The starting design was a 116-residue nanobody modelled against CcmA, the ATP-binding protein of a heme ABC exporter, from an unclassified gammaproteobacterium. Every structure and every effect on binding described here was predicted by computation, and none was measured.

Target sequence: MNKLLEIKNLSLTRNDYCIFSNINLDIQEGQLINIYGKNGSGKTSLLKILAGITECTDGEMIYHNSFDKSLKRTYIGHKYGVKNNLTAYENLYYSLDTHKDKQTILDALETYKMIDYKDSLIKHLSHGQQKRVSLMKIIMNYAHLYLIDEPYSSLDEDGIKIFNETTYGLLSSGASVVITNHTEVNNIFTNTINYKI

Starting nanobody: EVQLVESGGGLVQAGGSLRLFCAASGFTVSNYFMAWLRQAPGKRREWVALIMVFGGKLYADSVKDRFTISRDNAKNTVSLQMNSLKPEDTAIYFCARISDPKYDLWGQGTQVTVSS

Predicted structure:
């Protein structure tokens, strides 16, 4: 079993306020990790540190990658994933890291049953539809590690089913997925770890 | 009773194209995530592409924009269109079914050889 990322004694302090401390977590290939806790426990901050977007105050992040010296990561946040004055298609187009591939965007829209809304402005979509656009990044680019902030919030039953099937595909390809929730997630996938902060 | 059979492999010059086919029997391909993997000489088997139940597609970085996975539900087949082939694409290519995030059914594989 190959490690991707190892977290040792990680802490975050902001303006002398301790957000969290003593975080120890191993992220392995094909693993789903659910970081859970109450609001203000630092779930989103921890996720952003794991994504390489923000710096921790203390502790170590040890990167392991048997195929490449850099780890490819994708972060999908709740508030920061979509731009209200762009269409669904445009949001996805500008989120691509490399070649702008129209068919990849159309496939993502089809997967999330949003193809009829490709030219709709995000501000005119429901919260659930906006969440679907945020989550479509999962399908558009391969990464070793996916970090998804509160993936189930605002999704209806059909959206939850689509997200779970997408996550199953990622885990099956050998990628790892880290999500946040308020509570534990039970038996969605056979290789799930619940981590309380 | 249930099986996957790959076809369409062969020898091709660099820059050429091939289309692989995976015929399924004993189950319906659209009810499962289906994948293509490959094993080059002396290497571990590696994932190439995946098609989801709802039609979403994922590709390894090494083949993105060159390979296209697709499904024909009427023929109960999965295919892999491989364009702009390179010598490093030389491998045995396997079709596989995914259930309960593991590969639970494999084909015998088809050889693809890309000459310079």
């Amino acid at each position: 079993m190959n490690k991707l990322l190892e977290i040792k004694n990680l802490s975050l302090t902001r303006n002398d306020y301790c957000i969290f401390s003593n975080i120890n977590l191993d992220i392995q290939e094909g693993q789903l990790i659910n970081i859970y806790g109450k609001n203000g426990s630092g779930k989103t901050s921890l996720l952003k540190i794991l994504a390489g977007i923000t710096e921790c105050t203390d502790g170590e992040m040890i990167y392991h990658n048997s195929f490449d010296k850099s780890l490819k990561r994708t972060y999908i946040g709740h508030k920061y994933g979509v731009k209200n004055n762009l269409t669904a298609y445009e949001n996805l187009y500008y989120s691509l890291d490399t070649h702008k591939d129209k068919q990849t965007i159309l496939d993502a829209l089809e997967t999330y049953k949003m193809i009829d809304y490709k030219d709709s402005l995000i501000k005119h979509l429901s919260h659930g539809q906006q969440k679907r656009v945020s989550l479509m990044k999962i399908i558009m680019n391969y990464a070793h590690l996916y970090l998804i902030d509160e993936p189930y919030s605002s999704l209806d039953e059909d959206g939850i089913k689509i997200f779970n099937e997408t996550t199953y595909g990622l885990l099956s390809s050998g990628a790892s997925v880290v999500i946040t929730n308020h509570t534990e997630v039970n038996n969605i996938f056979t290789n799930t770890i619940n981590y309380k902060i | 009773e249930v099986q996957l059979v790959e076809s369409g492999g062969g020898l091709v010059q660099a820059g050429g194209s091939l289309r692989l086919f995976c015929a399924a029997s004993g189950f319906t391909v659209s009810n499962y995530f289906m994948a293509w993997l490959r094993q080059a000489p002396g290497k571990r088997r590696e994932w190439v592409a995946l098609i989801m139940v709802f039609g979403g597609k994922l590709y390894a970085d090494s083949v993105k924009d060159r390979f296209t996975i697709s499904r024909d539900n009427a023929k109960n087949t999965v295919s892999l269109q491989m364009n702009s082939l390179k010598p490093e694409d030389t491998a045995i290519y396997f079709c596989a079914r995914i259930s309960d995030p593991k590969y639970d059914l494999w084909g015998q594989g088809t050889q693809v050889t890309v000459s310079s």

Residues are numbered sequentially along each chain, not by an antibody scheme. The nanobody lay against the target helix that includes E165 to S173. F33 in CDR1 touched E165, Y168 and G169, while CDR3 met Y168 and S172 through I98, S99, D100, P101 and Y103. In CDR2, L50 and M52 rested on the same helix, F54 and G56 reached the target's T111, and L58 lay against I139 and L170. The framework also took part: W47 covered the target's Y142 and S173, D61 formed a salt bridge with K72, and K64 made hydrogen bonds to N141 and the backbone of M140.

Each variant was made from the incumbent, the best design so far, and compared with it.

## I98L

The binder's I98, in CDR3, lay against the target's Y168 and S172. Replacing it with leucine gave a variant that ranked worse. L98 touched the same two residues, but the binder's P101 shifted its contact from Y168 to T190. Since the two side chains are isomers, the cost probably came from shape and a small rearrangement of the loop.

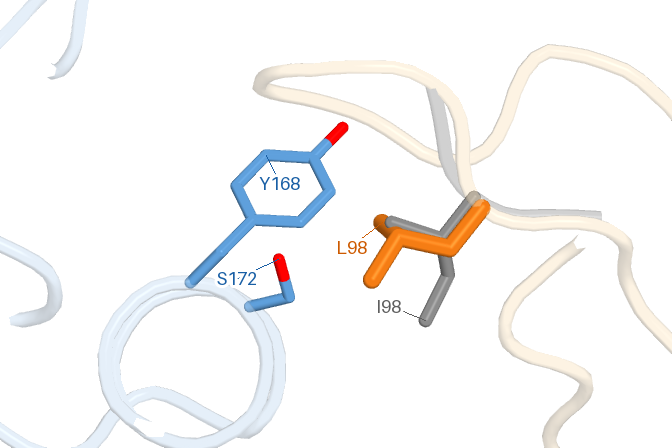
The replacement I98L beside Y168 and S172, with the old side chain in gray, the new one in orange and target residues in blue. These views use one predicted model apiece and draw its polar contacts as dashes; the text goes by what most predictions agree on, which may be fewer bonds.

## Y103F

Y103, also in CDR3, made a hydrogen bond to the backbone of the target's S172. With phenylalanine in its place the design ranked worse, and no reliable pose emerged. Phenylalanine keeps the ring but lacks the hydroxyl, which suggests that the hydrogen bond helped to locate the nanobody.

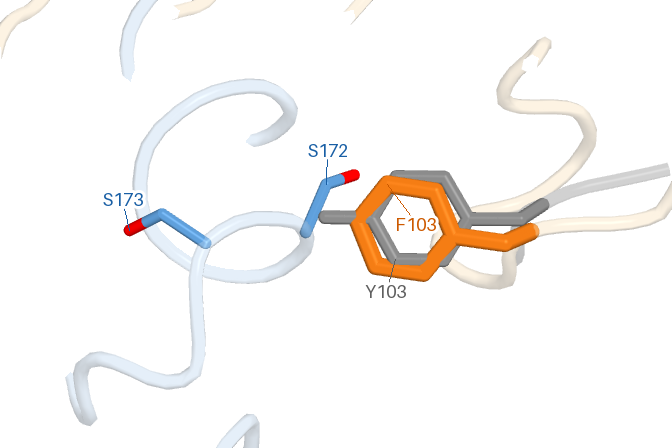
Y103F with the target's S172 and S173.

## Y103G

Y103G removed the whole side chain that had bonded to the target's S172. This variant ranked far worse, and its placement was again uncertain. The larger penalty may mean that the ring offered support of its own, or that glycine left CDR3 too flexible.

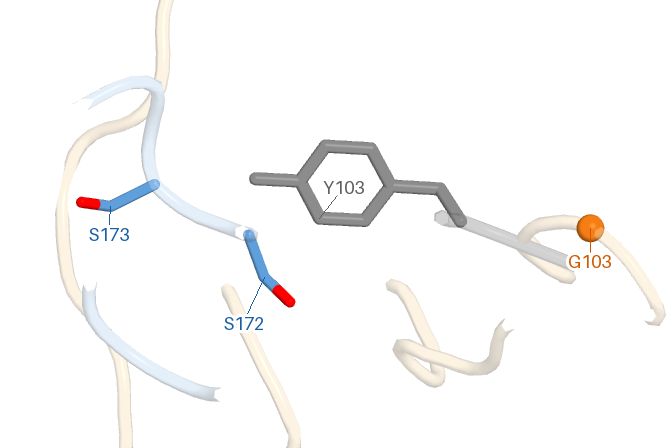
Y103G laid onto the earlier design's pose, near the target's S172 and S173.

## D100I

The binder's D100, a CDR3 residue whose backbone made a hydrogen bond to the target's Y168, was replaced with isoleucine. The result ranked far worse and could not be positioned with confidence. Isoleucine retains the backbone groups, so the likelier cause was the exchange of a short, polar side chain for a branched hydrophobic one that cannot accept hydrogen bonds.

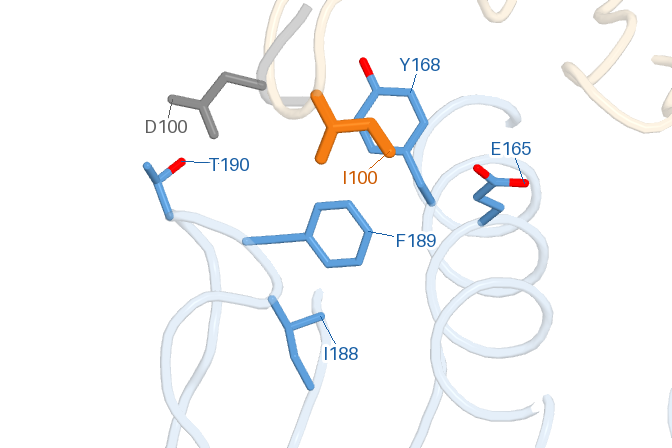
D100I with the target's E165, Y168, I188, F189 and T190.

## G56N

In CDR2, the backbone of G56 made a hydrogen bond to the target's T111. Asparagine at this position ranked far worse, leaving no trustworthy pose to inspect. Glycine allows a close approach and backbone angles that most residues find costly, so an added side chain may have crowded the target or distorted the turn.

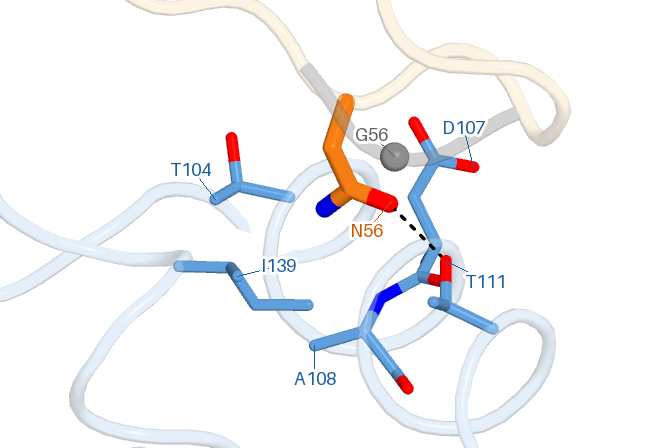
G56N with the target's T104, D107, A108, T111 and I139.

## F33L

The binder's F33 rested on the target's E165, Y168 and G169. Its replacement with leucine ranked better and became the incumbent. L33 kept E165 and Y168 and gave up G169, while the binder's V53 came into contact with E165 and bonded to it through its backbone. A smaller hydrophobic side chain may have let CDR2 settle closer to the helix.

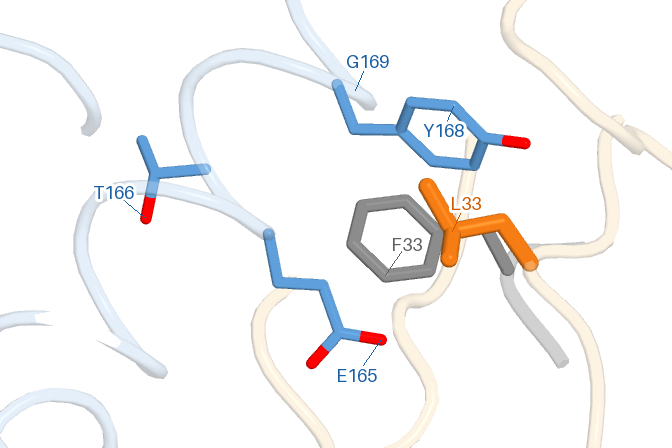
F33L with the target's E165, T166, Y168 and G169.

## S99N

In the new incumbent, the binder's S99 only grazed the target's Y168. Changing it to asparagine produced a design that ranked better, and S99N was carried forward with F33L. N99 had no consistent contact with the target, so the interface did not explain the gain. An effect on the shape of CDR3 was one possibility.

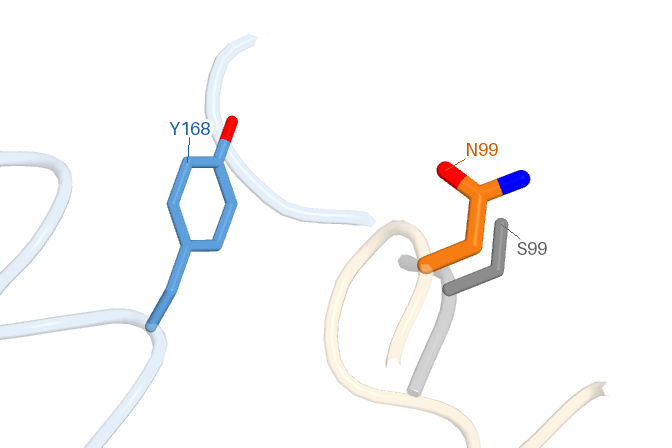
S99N beside the target's Y168.

## G55H

G55, in CDR2, made only marginal contact with the target's T111. The histidine variant ranked worse. H55 reached the target's E110, the backbone of the binder's F54 bonded to T111, and D100 came against Y168. However, the binder's L58 lost contact with G169, and Y103 no longer rested on S172. The new contacts may not have repaid the cost of disturbing a glycine-rich turn.

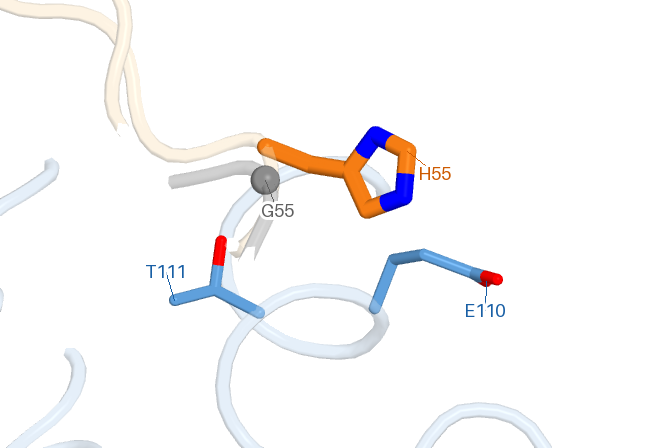
G55H with the target's E110 and T111.

## G55S

Serine was next put in place of the binder's G55, at the fringe of the target's T111. It too ranked worse. S55 hardly touched T111, and although the binder's K64 gained contact with the target's H99, F54 lost its packing against T111 and Y103 its packing against S172. That both a small and a large side chain fared worse pointed to a preference for glycine's backbone freedom.

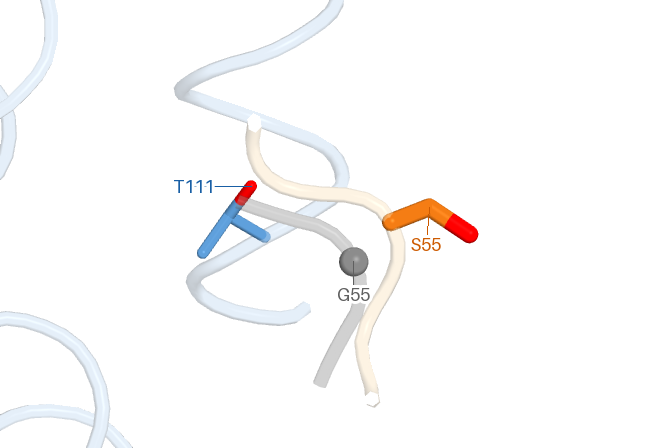
G55S beside the target's T111.

## G56D

The binder's G56, by now only brushing the target's T111, was replaced with aspartate. The design ranked far worse, with no dependable pose. Repulsion from the target's nearby D107 may have contributed, but neutral asparagine had fared similarly. Crowding or backbone strain would account for both results.

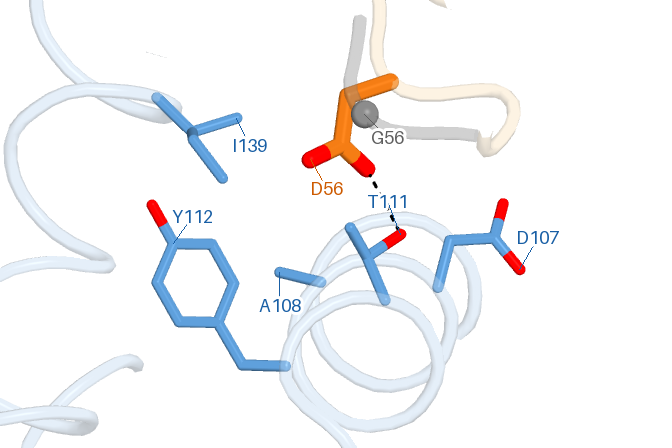
G56D with the target's D107, A108, T111, Y112 and I139.

## Y59S

Y59, at the end of CDR2, had only a faint contact with the target's Y142. Serine there ranked better, and this variant took over as the incumbent. S59 was just as peripheral, and three CDR3 interactions disappeared: the packing of D100 against the target's T190, the backbone hydrogen bond from P101 to S172, and the packing of Y103 against S172. The contacts offered no reason for the improvement.

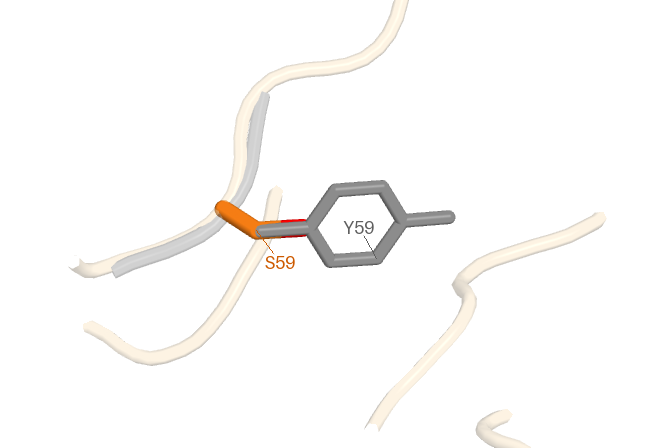
Y59S, with no target residue close enough to be drawn.

## S59N

The binder's S59, still at the very edge of the target's Y142, was changed to asparagine. The ranking was about the same, so serine stayed. N59 likewise scarcely met Y142. The position seemed to accept either small polar residue, as might be expected where the side chain does little at the interface.

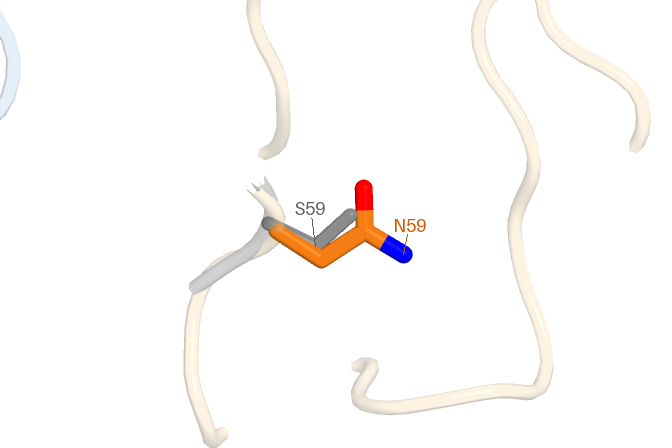
S59N, shown without target residues because none lies close enough.

## Y103I

The binder's Y103 still held its hydrogen bond to the backbone of the target's S172 when it was replaced with isoleucine. The variant ranked worse. I103 made no lasting contact with the target. The binder's M52 gained G169, but L33 and M52 both left E165, and V53 lost its backbone bond to that residue. Phenylalanine, glycine and isoleucine all lack the hydroxyl, making its loss the simplest shared explanation.

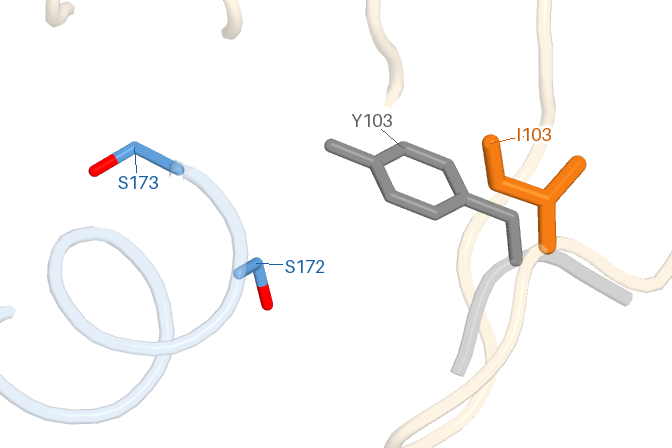
Y103I with the target's S172 and S173.

## I98Y

The binder's I98, lying against the target's Y168 and S172, was replaced with tyrosine. This design ranked better and displaced the incumbent. Y98 kept both partners, while the binder's L33 gained S172, M52 gained G169, and K64 made a hydrogen bond to N141. The three links from L33, M52 and V53 to E165 were lost, as they had been with Y103I, so their loss alone did not decide an outcome. A broad aromatic ring may have covered Y168 and S172 more fully than either isoleucine or leucine.

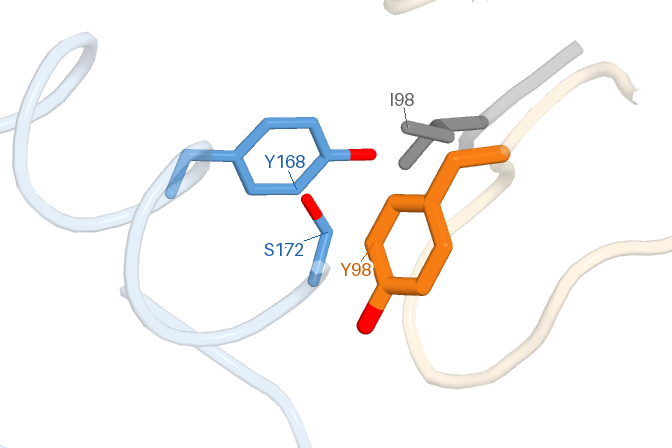
I98Y with the target's Y168 and S172.

## D100P

By this stage the binder's D100 touched the target's Y168 and T190, bonded to Y168 through its own backbone, and made hydrogen bonds to both the side chain and backbone of T190. With proline there, the design ranked far worse. P100 kept only the packing against Y168. Elsewhere, the binder's L33 lost Y168, L50 lost S173 and M52 lost G169. Like isoleucine, proline has no carboxylate, and it also removes the backbone NH and restricts the loop. The aspartate's polar network therefore appeared to anchor CDR3.

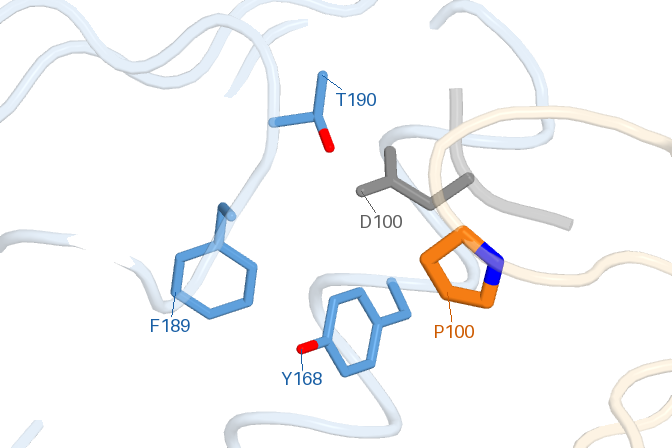
D100P with the target's Y168, F189 and T190.

## The final design and what the target favored

The best design carried F33L+Y59S+I98Y+S99N. It ranked far better than the start, and its interface was predicted with confidence.

Final nanobody: EVQLVESGGGLVQAGGSLRLFCAASGFTVSNYLMAWLRQAPGKRREWVALIMVFGGKLSADSVKDRFTISRDNAKNTVSLQMNSLKPEDTAIYFCARYNDPKYDLWGQGTQVTVSS

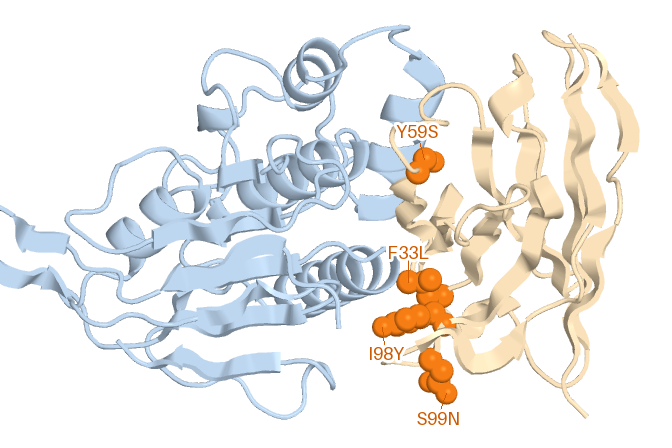
The whole final complex, with the target in pale blue, the binder in pale orange and the side chains that differ from the start as orange spheres.

The predictions favored a binder that covered the target's Y168 and S172 with nonpolar surface and secured that patch with hydrogen bonds. On the binder, this meant leucine over phenylalanine at 33, tyrosine over isoleucine or leucine at 98, aspartate at 100 to engage Y168 and T190, and tyrosine at 103 to reach the backbone of S172. Asparagine at 99 and a small polar residue at 59 were also preferred, although neither made substantial contact.

The rest of the modelled interface was not varied, so its preferences remained untested. The binder's W47, L50, M52, F54 and L58 formed a hydrophobic face across the helix and the target's T111, Y112, I139 and Y142. At the rim, the binder's D61 paired with the target's K72, K64 bonded to M140 and N141, and D65 bonded to T98.

The predictions argued against adding a side chain at the binder's G55 and especially G56, placing isoleucine or proline at 100, or giving up the tyrosine hydroxyl at 103.